# Interface mutations in a minibinder against General stress protein 14

The binder covered a surface of General stress protein 14 from Flavobacteriales made of helices, loops and a little strand, where aliphatic side chains lay among charged ones, most of them acidic. The 69-residue starting design met this surface mainly through its N-terminal loop and its first and fourth helices.

Target sequence: MKKTLVVFAHPYLEHSTSNVELINFYVRHQHFTLRDLYEEYPDFHIAAFRERKRLQQYDRFIFQFPIIWFGIPPLLKLWIDEVFDRNWIKEGENNPLENKEVYIVVTTGGKERSFSKEGTYKYTIDELISSLVVSLNVFNANIKDITVVYEANKLSKKEIILQKKKFVETLNQ

Starting binder sequence: GRPFNPEINRIIVKYALRRAYPPGSPAWESLLARGLRLRSVAELRRFFRRNFRGEAARLGRRYVRLFFD

In silico complex, binder last:
């Protein structure tokens, strides 16, 4: 299994059993390193140089976060703003994201039908996180999958375990 | 239940401290140092019972249930 960095950003982890189940999996398996942004940077002061060096050490990335007011969490946005370096696209520069596998895991309390043209919110989750997708594509990352966990606060324990199993199977493809 | 894990212990302690104290304050540093030395789920439960009050104590208990039960 590839050496994987999990960039995790959740300001209120106590409200997300789905995220906790996946975190338990990551920290108990040696191929995963959890980088919990709200735990590491509670004061929102990103050590960008150290984060850039860290990215160079991994073959694969997982970005895992809830939708917050229909976007990515503010600390994840800040981390991207500070860490992603436009010089990476220049000839001769080391781009730590080049051709690296990327998986995105998004949780929401909302219903899948609400995140559609016919639903209350009119936009899909994919559309609402498109700035992250574009940013990764600019650096030629290989986005393998976007997994969305709808109604995450209402899932039974059995449903949460099944969703974890399905995501882990995706990682093994 | 799931077995004790030092990384999960660190996560739980830091999340609870973030809700109670500014990072880097003397109380935060003292409680972090003590929290990182814990060796079992039982010790972690006692840590929250003895060192936190009110909402922070309830939050600590909730994290322990979420990660270990």
């Amino acid at each position: 299994m590839k050496k994987t960095l999990v960039v995790f950003a959740h300001p209120y982890l106590e409200h997300s059993t789905s995220n906790v189940e996946l975190i338990n999996f990551y920290v108990r398996h040696q191929h995963f390193t959890l980088r919990d942004l709200y735990e590491e940077y509670p004061d929102f002061h990103i050590a960008a140089f150290r984060e850039r060096k860290r990215l160079q050490q991994y073959d694969r990335f997982i970005f895992q976060f809830p939708i917050i007011w229909f976007g990515i969490p503010p600390l994840l946005k800040l981390w991207i703003d500070e860490v992603f370096d436009r010089n990476w696209i220049k000839e001769g520069e080391n781009n730590p994201l080049e051709n690296k596998e990327v998986y995105i895991v998004v949780t929401t309390g909302g219903k899948e039908r609400s995140f559609s043209k016919e639903g209350t919110y009119k936009y899909t989750i994919d559309e609402l996180i498109s700035s992250l997708v574009v940013s990764l594509n600019v650096f030629n990352a290989n986005i393998k999958d976007i997994t969305v966990v709808y109604e995450a606060n209402k899932l039974s324990k059995k449903e949460i375990i099944l969703q974890k199993k399905k995501f882990v199977e995706t990682l093994n493809q | 239940g799931r077995p004790f894990n030092p990384e999960i212990n660190r996560i739980i302690v830091k999340y609870a401290l973030r809700r109670a104290y500014p990072p880097g304050s003397p109380a935060w540093e003292s409680l972090l140092a003590r929290g990182l030395r814990l060796r079992s789920v039982a010790e972690l439960r006692r840590f929250f019972r003895r060192n936190f009050r009110g909402e922070a104590a309830r939050l600590g208990r909730r994290y322990v249930r979420l990660f270990f039960d």

All structures and effects on binding were computed, and are at best reasonable estimates rather than measurements. Each variant carried one mutation in the binder and was compared with the reference, meaning the best design up to that point.

## Helices 1 and 4 at the target's Glu14, Asp36 and Leu13

With p.Arg62Ala in helix 4, the target was predicted to be engaged better than by the starting design. Arg62 had rested against the target's Glu14 and hydrogen-bonded to its backbone, whereas alanine made no lasting contact. The contacts alone did not explain the gain. This variant became the reference.

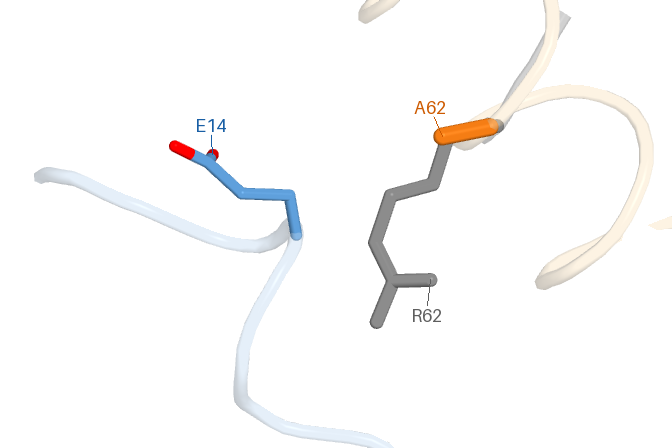
The p.Arg62Ala site beside target Glu14, with the old side chain in gray, the new one in orange and the target in blue. Dashes in these pictures mark polar contacts in a single prediction; the description keeps to bonds found in a majority of the models.

The p.Tyr15Arg variant, altered in helix 1, was expected to keep about the affinity of the reference, and was not adopted. Tyr15 had lain against the target's Leu13, Asp36, Tyr38 and Glu39, with hydrogen bonds to Asp36 and the His10 backbone. Arginine retained the His10 bond and Leu13 contact and formed a salt bridge with Asp36. That charge pair may have offset its lost packing and the contacts lost elsewhere with target Pro11 and Pro42.

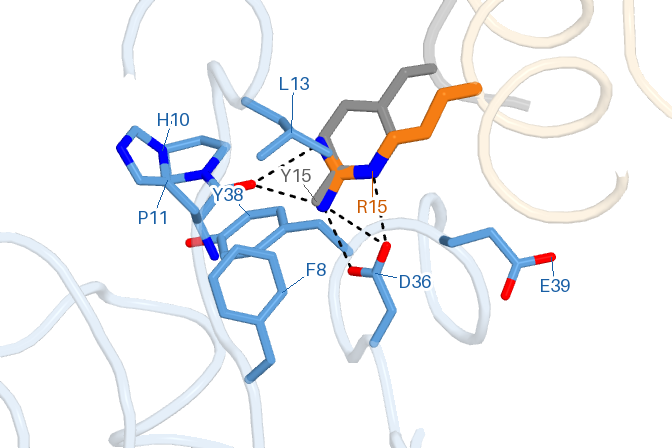
The p.Tyr15Arg site with target His10, Leu13, Asp36, Tyr38 and Glu39.

The computed effect of p.Phe67Arg on affinity was strongly detrimental. In helix 4, Phe67 had covered the target's Leu13, Val20 and Ile23, while its backbone hydrogen-bonded to Asn24. The variant could not be placed reliably on the target. A charged group was probably a poor substitute for an aromatic ring on this hydrophobic patch.

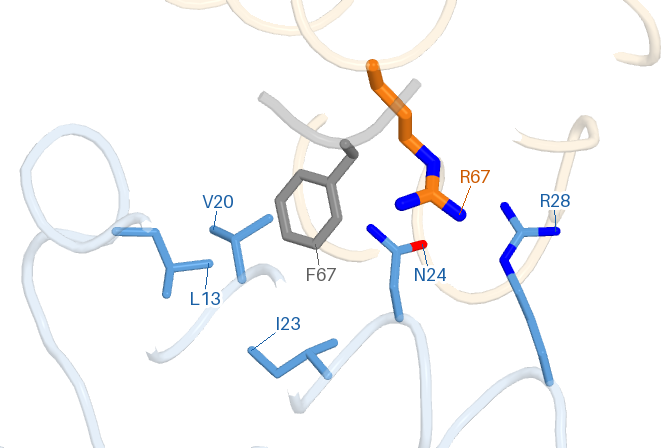
The p.Phe67Arg variant laid onto the reference pose, with target Leu13, Val20, Ile23 and Asn24.

## The N-terminal loop at the target's Glu21

As a variant of the reference, p.Arg2His was a far weaker predicted binder. Arg2 had formed a salt bridge with the target's Glu21 and leaned on Asn24, although it lay near the like charge of Lys157. Histidine kept only the Asn24 contact, and the binder's Arg18 lost its packing against target Pro11. The salt bridge apparently outweighed any repulsion from the lysine.

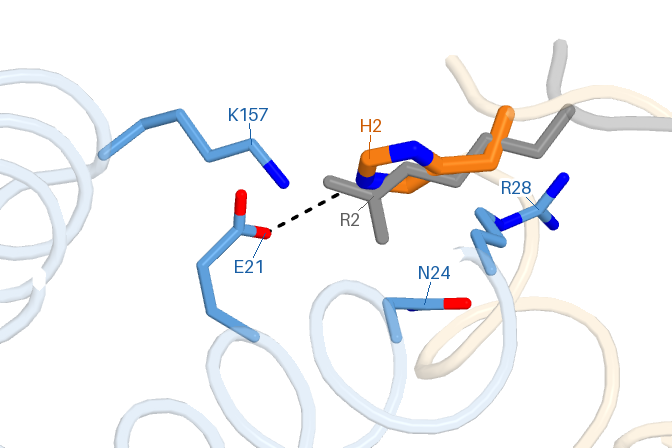
The p.Arg2His site with target Glu21, Asn24, Arg28 and Lys157.

In the model, the p.Arg2Tyr variant looked like a worse binder than the reference. Tyrosine hydrogen-bonded to the target's Glu21 and lay against Asn24 and Arg28, while packing was lost between binder Tyr15 and target Glu39 and between binder Arg18 and target Pro11. The penalty was smaller than with histidine, suggesting that a neutral hydrogen bond partly replaced the salt bridge.

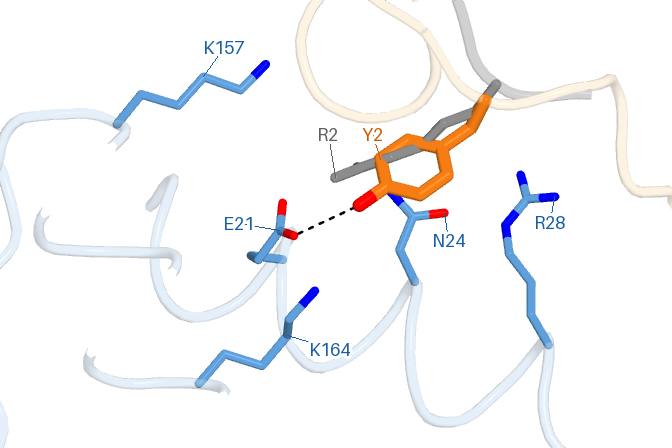
The p.Arg2Tyr site with target Glu21, Asn24, Arg28 and Lys157.

## The side chains flanking the target's Leu13

With p.Phe67His in place, modelled engagement of the target was far worse than with the reference. No dependable binding arrangement emerged. Histidine preserved a flat ring, but one that was probably too small and polar to cover the target's Leu13, Val20 and Ile23.

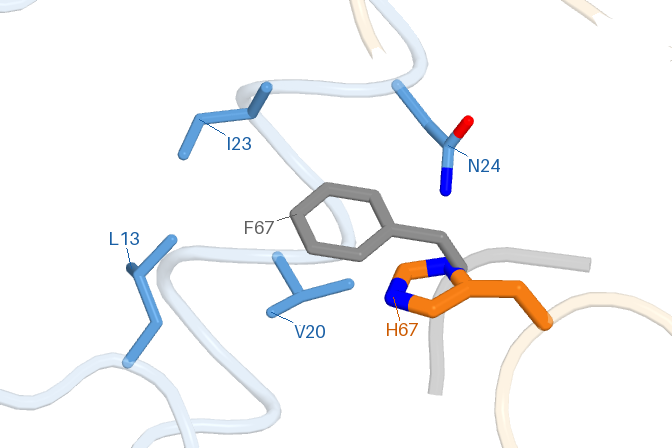
The p.Phe67His variant laid onto the reference pose, with target Leu13, Val20, Ile23 and Asn24.

The p.Tyr15Leu variant was predicted to lose much of its affinity. Its position on the target was too uncertain for new contacts to be assigned. A leucine side chain cannot form hydrogen bonds, so it may have left the carboxylate of target Asp36 facing a nonpolar group.

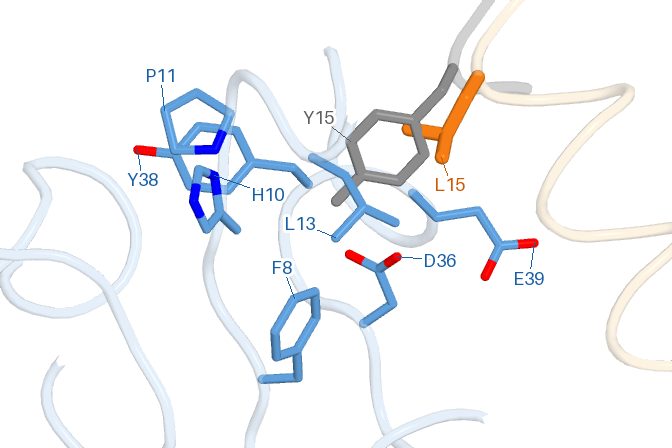
The p.Tyr15Leu site with target His10, Leu13, Asp36, Tyr38 and Glu39.

For p.Tyr15Ser, the expected effect on affinity was detrimental. Serine touched the target's Leu13 but lost both hydrogen bonds and the rest of the tyrosine's packing. Elsewhere, binder Arg10 lost a salt bridge to target Glu40 and binder Arg18 lost packing against target Pro11 and Pro42, although binder Leu66 gained contact with target Thr17. Serine's hydroxyl presumably sat on too short a side chain to reach target Asp36.

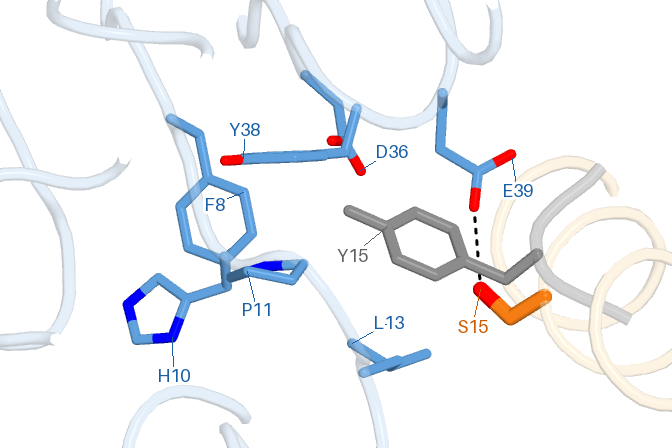
The p.Tyr15Ser site with target His10, Pro11, Leu13 and Asp36.

Relative to the reference, p.Phe67Leu was computed to be a far weaker binder. The model found no convincing way to seat it. Since leucine is also nonpolar, hydrophobicity alone seemed insufficient, and the patch at target Leu13, Val20 and Ile23 probably favored the breadth and flat shape of the phenyl ring.

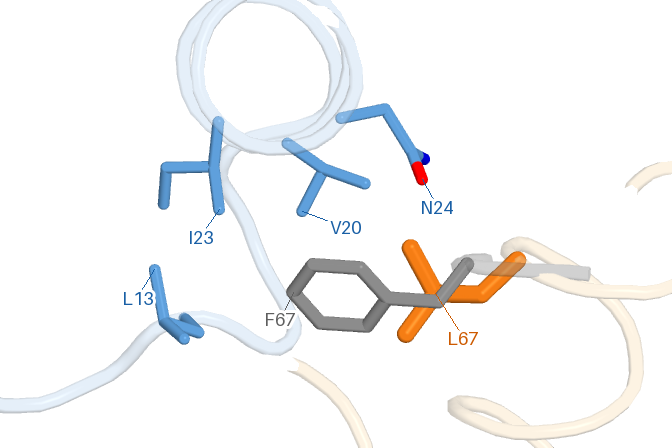
The p.Phe67Leu variant laid onto the reference pose, with target Leu13, Val20, Ile23 and Asn24.

## Helix 1 and the loop leading into it

The p.Arg19Tyr variant looked like a far worse binder than the reference in the prediction. In helix 1, Arg19 had lain against the target's Tyr12 and formed a salt bridge with Glu14. The new tyrosine only grazed Tyr12, and packing between binder Arg18 and target Pro11 disappeared. Loss of the charge pair was the likeliest cause.

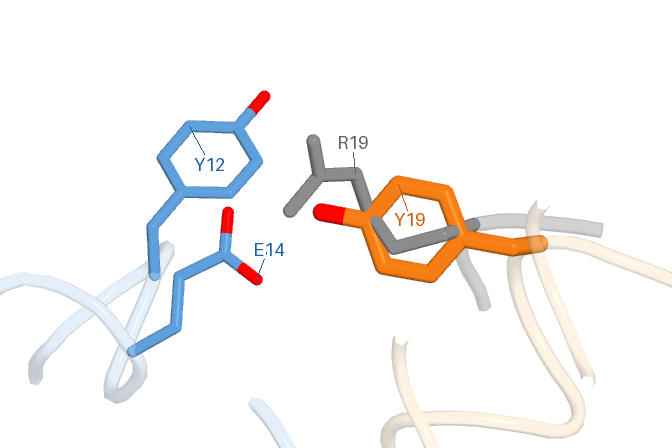
The p.Arg19Tyr site with target Tyr12 and Glu14.

With p.Asn5Asp in the N-terminal loop, the target was predicted to be engaged far worse than by the reference. Asn5 had only brushed the target's Val27 and Arg28, yet the variant had no well-defined bound position. Such slight contacts did not explain the loss. The added negative charge may have disturbed the binder's loop or been unfavorable near a largely acidic surface.

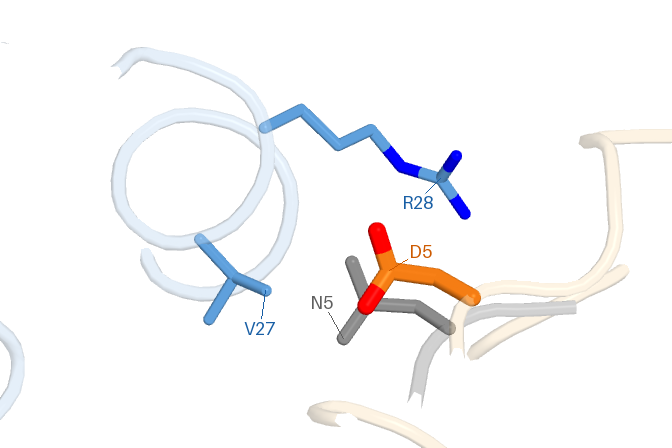
The p.Asn5Asp site with target Val27 and Arg28.

The p.Tyr15His variant was expected to gain affinity, and it became the reference, with Ala62 retained. Histidine kept the hydrogen bond to target Asp36 and the packing against Leu13, Asp36, Tyr38 and Glu39, but not the bond to the His10 backbone. Binder Pro23 and Leu66 gained contacts with target Asp43 and Thr17, respectively, while binder Arg10 lost its salt bridge to target Glu40. The smaller polar ring may have let neighboring residues settle closer while still satisfying Asp36.

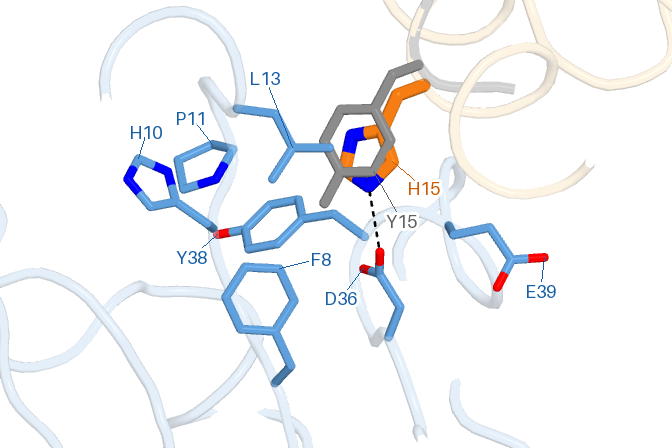
The p.Tyr15His site with target His10, Leu13, Asp36, Tyr38 and Glu39.

The modelled effect of p.Glu7Lys on affinity was beneficial, and the mutation joined Ala62 and His15 in the reference. Both side chains reached from helix 1 to the target's Val27. Binder Pro3 and Leu66 lost packing against target Arg28 and Glu14, respectively, and binder Phe67 lost its backbone bond to target Asn24. No new contact accounted for the gain, which may have reflected longer-range attraction to the acidic site.

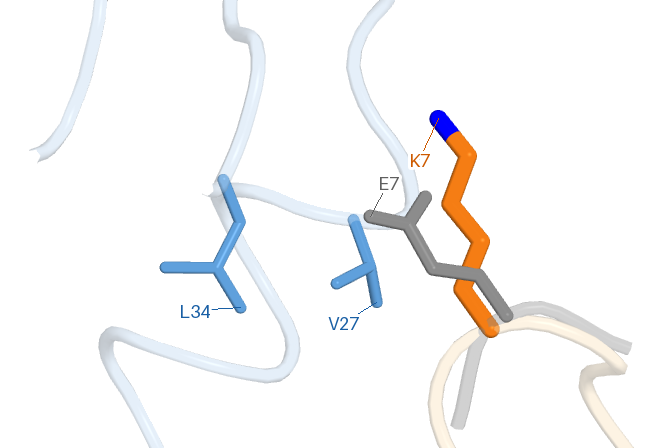
The p.Glu7Lys site with target Val27 and Leu34.

As a variant of this reference, p.Lys14His was predicted to be about as effective a binder, and was not retained. Histidine preserved the lysine's packing against target Glu39 and the hydrogen bond to its backbone, but not the salt bridge. New contacts elsewhere with the target's Val27, Arg28 and Leu34 may have balanced that loss and the loss of packing between binder Arg18 and target Pro42.

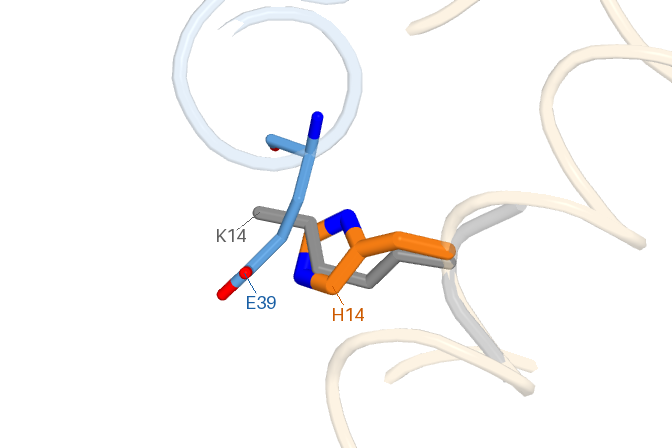
The p.Lys14His site with target Glu39.

## The binder's termini along the target helix bearing Val20 and Arg28

In the model, the p.Pro3Glu variant looked like neither a better nor a worse binder, so the reference stood. The backbone hydrogen bond from this loop position to target Arg28 survived, consistent with its needing no particular side chain. Binder Leu66 regained contact with target Glu14, and binder Phe67 its backbone bond to target Asn24, without evident benefit.

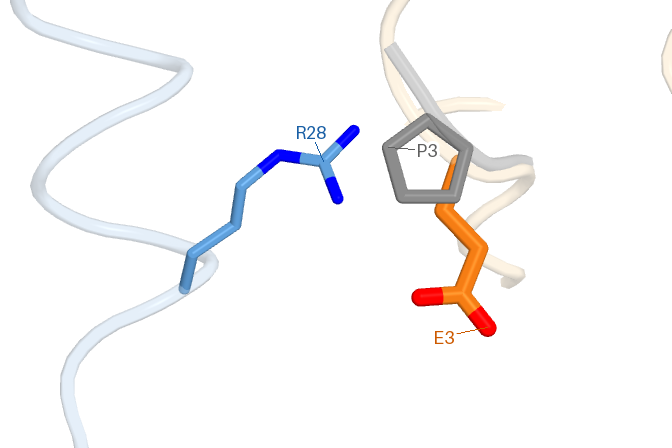
The p.Pro3Glu site with target Arg28.

With p.Phe68Tyr in helix 4, the target was expected to be engaged about as well as by the reference, which was kept. Phe68 had made no persistent target contact, and tyrosine only skimmed target Arg28, although binder His15 regained contact with target Tyr38. The position was probably too peripheral for an added hydroxyl to matter.

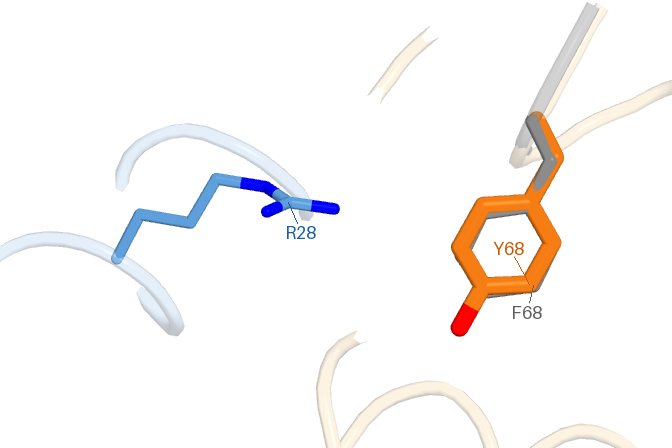
The p.Phe68Tyr site with target Arg28.

The p.Leu66Asn variant was predicted to lose affinity. In helix 4, Leu66 had rested on the target's Thr17 and Val20. Asparagine kept the Val20 contact and exchanged the other for a hydrogen bond to the backbone of target Glu14. Neither this bond nor contacts gained elsewhere with target Asn24 and Arg28 made up the difference, suggesting that nonpolar cover mattered more at this edge of the hydrophobic patch.

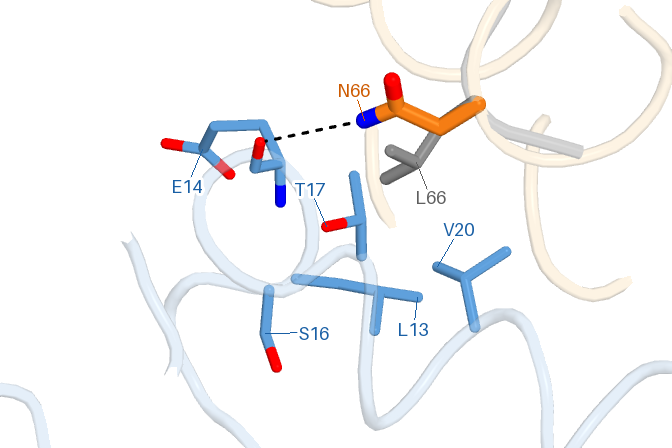
The p.Leu66Asn site with target Glu14, Thr17 and Val20.

For p.Pro3Gln, essentially no effect on affinity was expected, and the reference was unchanged. Glutamine, like proline and glutamate, kept the backbone hydrogen bond to target Arg28. Binder Arg19, Leu66 and Phe67 recovered contacts with target Tyr12, Glu14 and Asn24, respectively, with no clear advantage.

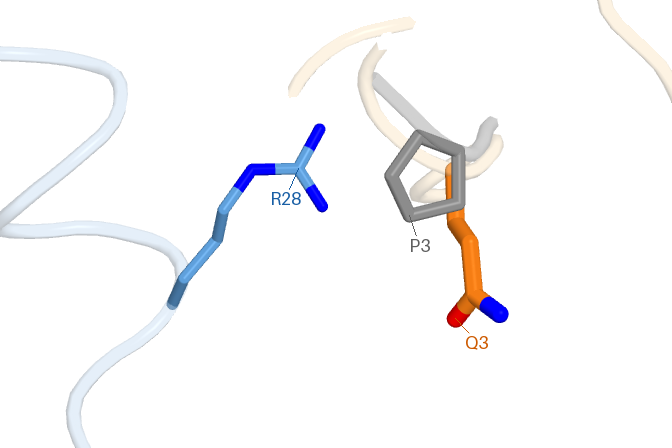
The p.Pro3Gln site with target Arg28.

## The interface as a whole

The best design combined p.Glu7Lys, p.Tyr15His and p.Arg62Ala, and was predicted to bind far better than the starting design, with a confidently modelled interface.

Final binder sequence: GRPFNPKINRIIVKHALRRAYPPGSPAWESLLARGLRLRSVAELRRFFRRNFRGEAARLGRAYVRLFFD

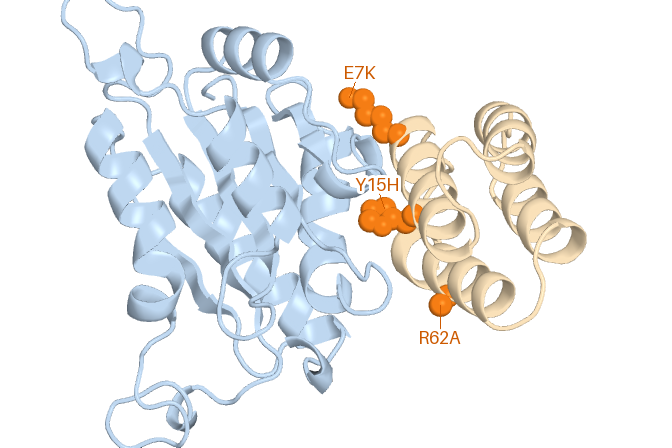
The whole final complex, with the target in pale blue, the binder in pale orange and the side chains that differ from the start as orange spheres.

The predictions favored a binder that covered the target's hydrophobic patch and paired with the acids around it. Binder Phe67 supplied a broad nonpolar ring over target Leu13, Val20 and Ile23, with nonpolar Leu66 alongside. Binder Arg2 and Arg19 supplied positive charges for target Glu21 and Glu14. Binder position 15 favored a polar side chain long enough to bond with target Asp36, histidine being the best tried. The binder's Arg10, Arg18 and Tyr63 also made polar contacts but were not varied.

Lysine was preferred to glutamate at binder position 7 and alanine to arginine at 62, while positions 3, 14 and 68 tolerated the mutations tried. The predictions argued against leucine or polar residues at 67, asparagine at 66, loss of the salt bridges at 2 and 19, a short or nonpolar side chain at 15, and aspartate at 5.